The target is Hcp, the protein that forms the tube of the bacterial type VI secretion system. The site is a patch of strands, loops and part of a helix, where nonpolar side chains lie among acids and lysines. The binder is an antibody Fv. All structures and binding outcomes here come from computation, not measurement.

Target: MAVDMFLQIEGIAGDSTDSKHAKWIEILSYTHSIVQSSGGAASAQGTHAGGRADFSDFSLVKRLDSSSPTLIKFVCDAKPIPTITFELCRAMGEKTCFMKYILVDSIISSYRPSGHSQGEDMVPLEELSFRFGDIKFEYTPTDPRSGGKSGPAIKSGWSTIENKPL

Starting design: VH: EVQLVQSGAEVKKPGESLKISCKGSGYTDTDFTIAWVRQMPGKGLEWMGMIYTYSSVTRYSPSFQGQVTISADKSITTAYLQWSSLKASDTAMYYCARMGDGRIATFDYWGQGTLVTVSS VL: DIVMTQTPLSSPVTLGQPASISCRSSQSLDENFIFYFISWLQQRPGQPPRLLIYKISNRYSGVPDRFSGSGAGTDFTLKISRVEAEDVGVYYCMQRNVDSLTFGGGTKVEIK

H: and L: mark the binder's heavy and light chains, and target residues have no prefix. Numbering runs sequentially along each chain, following no antibody scheme.

## Mutant 1

Q: Is the interaction with the target likely to be reinforced by H:S55D + L:F33Y?

A: No, it is predicted to be badly undermined. In the starting design, H:Ser55 in CDR-H2 hydrogen-bonds to the Gly11 backbone, while L:Phe33 in CDR-L1 rests against Lys100 and makes a backbone hydrogen bond with it. The mutations add a charge and a hydroxyl, but the mutant cannot be placed reliably on the target, and neither can be singled out.

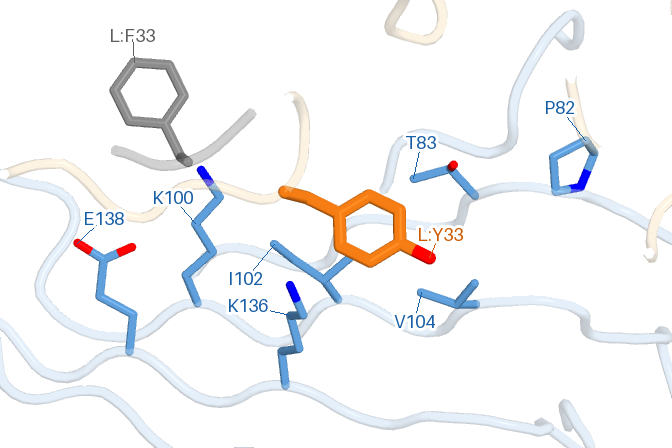
L:F33Y overlaid on the earlier pose near Lys100, Ile102 and Glu138, with the old side chain gray, the new one orange and target residues blue. Each close-up shows one of several predicted models, with close polar atoms joined by dashes; a bond that most other predictions lack is treated as absent in the text.

## Mutant 2

Q: How would you describe the impact of H:G102K + L:F37V on binding?

A: Strongly negative, the prediction says. H:Gly102 in CDR-H3 only grazes Pro80, Pro82 and Asp105, whereas L:Phe37 in CDR-L1 covers Pro82 and Val104. No dependable complex emerges for the mutant. Valine may be too short for that nonpolar patch, or lysine may not fit where glycine does.

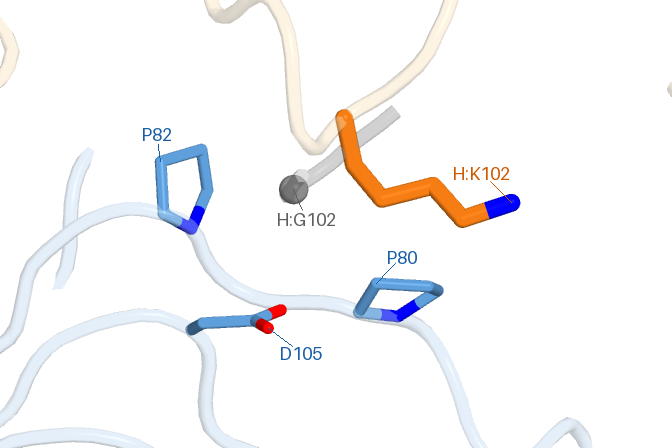
H:G102K with Pro80, Pro82 and Asp105.

## Mutant 3

Q: Evaluate L:F37Y + L:V98I: better binder, worse binder, or equivalent?

A: A worse binder, as modelled. In CDR-L3, L:Ile98 keeps valine's contacts with Gln8 and Glu10 and adds Thr83. However, L:Tyr37 loses steady contact with Pro82 and Val104, and L:Phe35 leaves Lys136. The added hydroxyl may be unwelcome against a nonpolar surface.

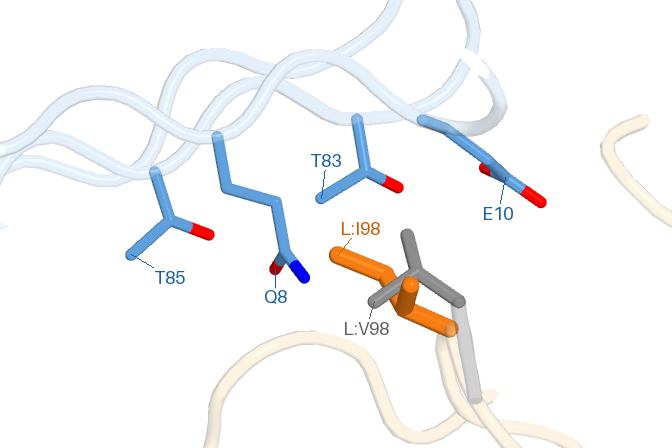
L:V98I with Gln8, Glu10 and Thr83.

## Mutant 4

Q: Could you help me understand the effect of L:F33Y + L:F37I on how well the binder recognises the target?

A: Predicted recognition suffers greatly. These CDR-L1 rings normally meet Lys100 and the Pro82 and Val104 patch respectively, and the mutant's placement is uncertain. Another setback involving L:Phe37 suggests that its flat, nonpolar ring matters, although it never changes alone.

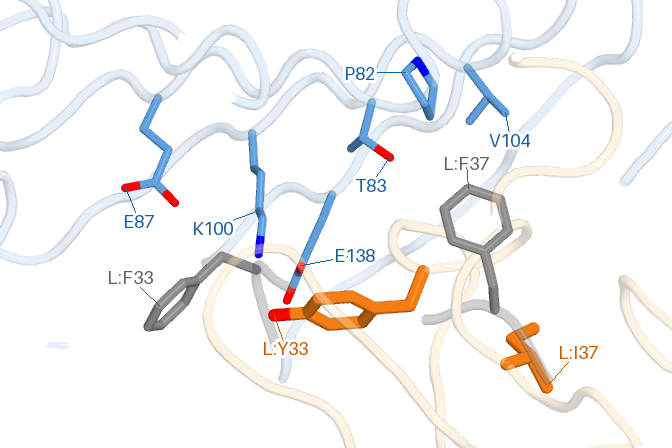
L:F33Y + L:F37I overlaid on the earlier pose near Pro82, Lys100 and Val104.

## Mutant 5

Q: Is H:Y52D + L:F35Y likely to reinforce the interaction?

A: No, it is expected to weaken it severely. H:Tyr52 in CDR-H2 lies against Glu10 and Gly11 and hydrogen-bonds to Glu10, while L:Phe35 in CDR-L1 touches Val104 and Lys136. The new contacts cannot be trusted, but an aspartate beside Glu10 would plausibly trade a hydrogen bond for repulsion.

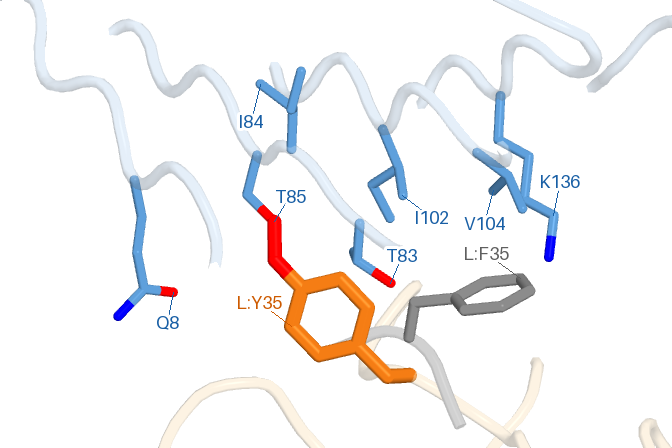
L:F35Y with Thr83, Val104 and Lys136.

## Mutant 6

Q: What impact does H:S55N + H:R103N have on binding?

A: A very negative one, by prediction. The mutations replace the serine that bonds to Gly11 and a CDR-H3 arginine that brushes Asp105, leaving no well-defined complex. Asparagine may be too large for the serine's place, and removing a positive charge near Asp105 may also hurt.

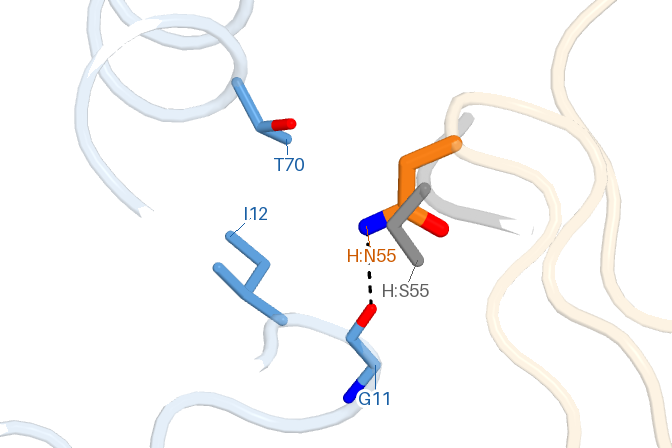
H:S55N with Gly11, Ile12 and Thr70.

## Mutant 7

Q: Does H:Y52K + H:Y54K make a better, worse or equivalent binder?

A: A far worse predicted binder. Alongside H:Tyr52, H:Tyr54 hydrogen-bonds to the Glu10 backbone and leans on Gly11 and Phe74. Lysines might seem suited to Glu10, yet the mutant finds no convincing position. Flexible, charged chains probably cannot replace the packing of these rings.

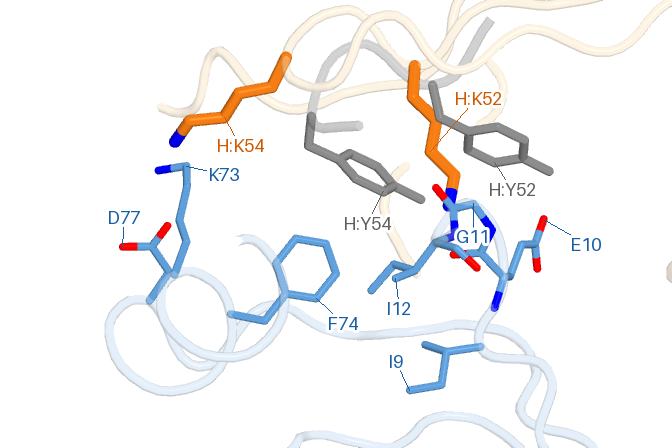
H:Y52K + H:Y54K overlaid on the earlier pose near Glu10, Gly11, Lys73 and Phe74.

## Mutant 8

Q: I wonder, how does L:F35W + L:R96G affect recognition of the target?

A: Computed recognition falls sharply. Glycine cannot make the salt bridge that L:Arg96 in CDR-L3 forms with Glu10, and tryptophan adds bulk near Val104 and Lys136. Either could be responsible, and the modelled complex is too uncertain to decide.

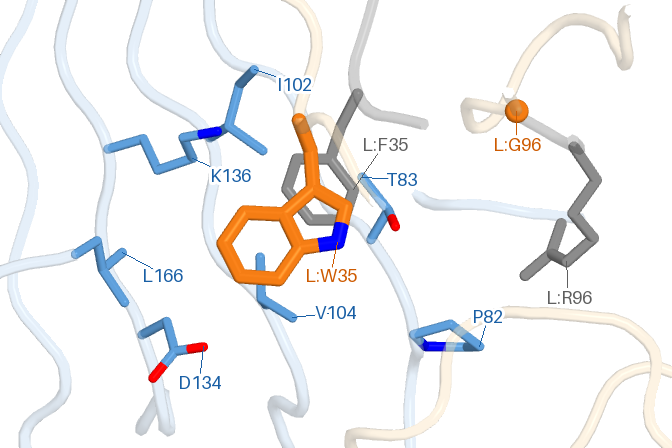
L:F35W + L:R96G with Thr83, Val104 and Lys136.

## Mutant 9

Q: Is the interaction likely to be reinforced by H:Y54L + L:F33R?

A: No, it is predicted to be undermined, so the starting design remains the best design so far. H:Leu54 touches Thr70, Lys73 and Phe74 on the helix but loses the hydrogen bond to Glu10, and H:Asp31 switches its salt bridge from Lys73 to Lys79. L:Arg33 gives up Lys100 and only skims Glu138, perhaps because nearby lysines repel it.

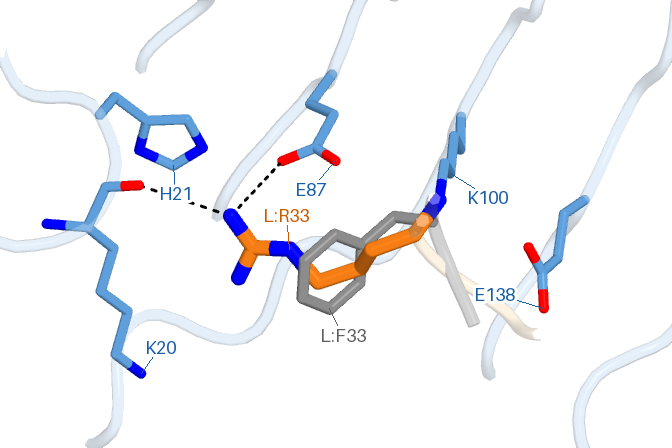
L:F33R with Glu87, Lys100 and Glu138.

## Mutant 10

Q: How would you describe the impact of H:A105Y + L:F35Q on binding?

A: Strongly positive in the prediction, and both mutations are carried forward. In CDR-H3, H:Ala105 touches only Pro82, whereas H:Tyr105 spreads over Pro80, Ile81, Pro82 and Asp105 and hydrogen-bonds to Asp105. L:Gln35 loses the old ring's contacts and makes no steady ones.

Elsewhere, H:Val57 reaches Ile12, H:Arg103 settles against Asp105, and Lys155 exchanges a backbone hydrogen bond with L:Asp30 for a salt bridge with L:Glu31. Aromatic rings stack well on prolines, which may explain the gain, though the mutations are not tested separately.

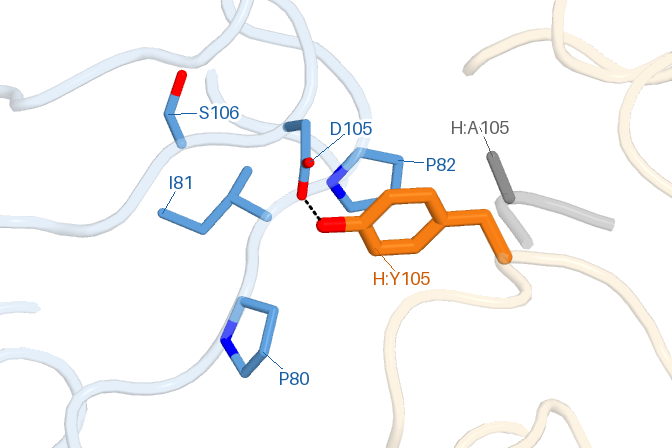
H:A105Y with Pro80, Ile81, Pro82 and Asp105.

## Mutant 11

Q: Evaluate H:Y105V + L:R96K: better, worse or equivalent?

A: A worse predicted binder than the best design so far. L:Lys96 preserves the salt bridge with Glu10, but H:Val105 has no lasting contact with the target. New hydrogen bonds, from the L:Asp30 backbone to Lys136 and from L:Tyr36 to Asp134, apparently fail to make up for the missing ring.

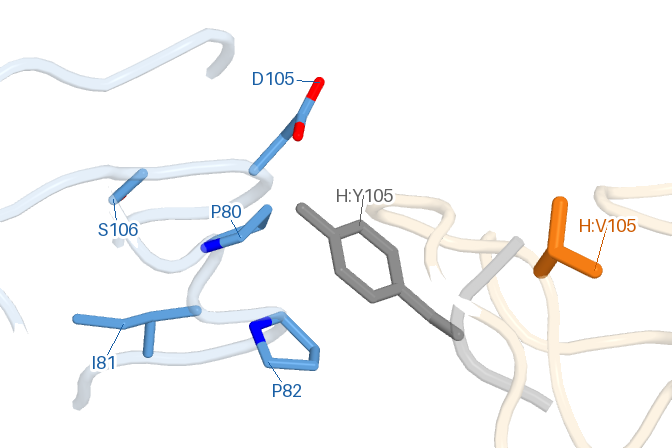
H:Y105V with Pro80, Ile81, Pro82 and Asp105.

## Mutant 12

Q: Could you help me understand what H:Y54H + H:Y105F does to recognition?

A: Predicted recognition improves, and this becomes the best design so far. H:Phe105 covers the same residues as tyrosine without bonding to Asp105. H:His54 keeps Phe74 but lets go of Glu10 and Gly11. Meanwhile L:Phe33 gains contact with Lys100, Phe137 and Glu138, and L:Glu31 loses its salt bridge with Lys155. Ring packing seems to matter more than either lost hydrogen bond, though the credit cannot be divided.

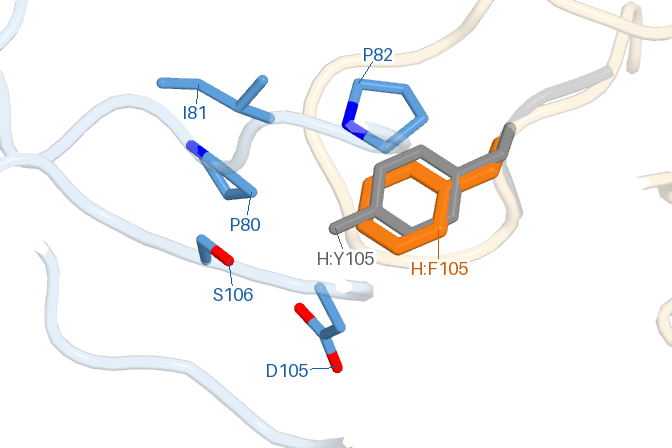
H:Y105F with Pro80, Ile81, Pro82 and Asp105.

## Mutant 13

Q: Is H:Y52R + H:D101E likely to strengthen the interaction?

A: No, a large loss is predicted. H:Asp101 in CDR-H3 has only glancing contact with Pro80, while H:Tyr52 holds Glu10 and Gly11. The mutant has no reliable placement. As with aspartate and lysine, the trouble may be loss of the tyrosine, whatever charge replaces it.

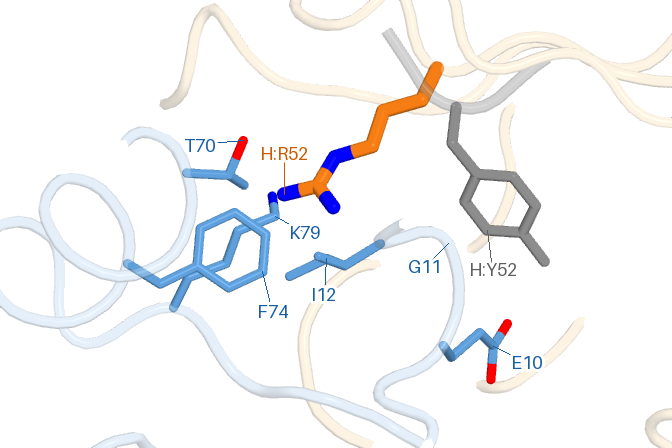
H:Y52R overlaid on the earlier pose near Glu10, Gly11 and Phe74.

## Mutant 14

Q: What is the impact of H:S55H + L:E31Y on binding?

A: Strongly negative, as computed. H:His55 trades the Gly11 hydrogen bond for others to Thr70 and the backbones of Ala13 and Ser66, and touches Ile12, Ala13 and Ser67. In CDR-L1, L:Tyr31 lies against Lys136 and Lys155, replacing a backbone hydrogen bond to Lys155. But L:Phe33 loses Lys100, Phe137 and Glu138, so the larger side chains may win local contacts by disturbing the wider fit.

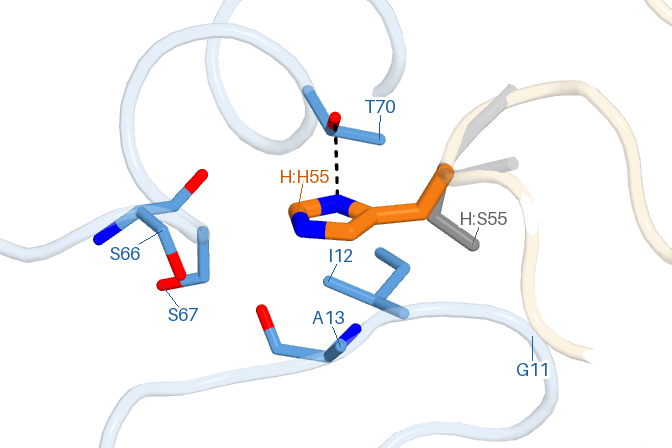
H:S55H with Ile12, Ala13, Ser66, Ser67 and Thr70.

## What the target wants

The overall best is mutant 12, which carries H:Y54H + H:A105F + L:F35Q and is predicted to bind far better than the start.

Final design: VH: EVQLVQSGAEVKKPGESLKISCKGSGYTDTDFTIAWVRQMPGKGLEWMGMIYTHSSVTRYSPSFQGQVTISADKSITTAYLQWSSLKASDTAMYYCARMGDGRIFTFDYWGQGTLVTVSS VL: DIVMTQTPLSSPVTLGQPASISCRSSQSLDENFIQYFISWLQQRPGQPPRLLIYKISNRYSGVPDRFSGSGAGTDFTLKISRVEAEDVGVYYCMQRNVDSLTFGGGTKVEIK

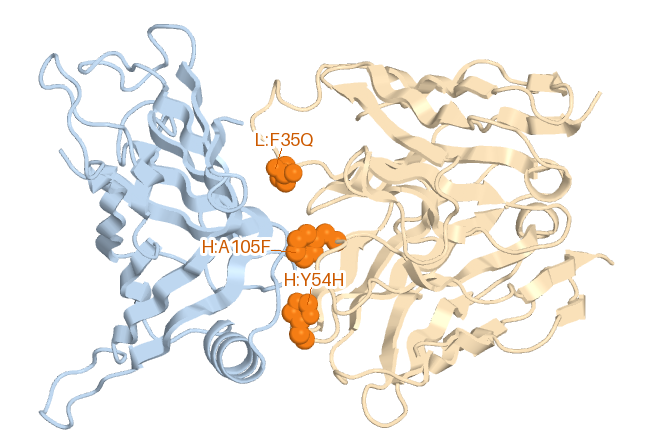
The final complex, with the target pale blue, the binder pale orange and H:Y54H + H:A105F + L:F35Q as orange spheres.

In this confidently modelled interface, H:Arg103 forms a salt bridge with Asp105, and L:Gln35 now touches Thr83 and Val104 and hydrogen-bonds to Lys136.

The predictions favor rings: H:Phe105 over Pro80 to Pro82, L:Phe37 on Pro82 and Val104, L:Phe33 across the strands around Lys100 and Phe137, and H:His54 against Phe74. Around Glu10 and Gly11 they favor H:Tyr52, the small polar H:Ser55 and the positive L:Arg96. Because the mutations come in pairs, these preferences are inferences. The predictions argue against charged replacements for H:Tyr52, larger ones for H:Ser55, small ones for H:Phe105, and giving up either L:Phe33 or L:Phe37.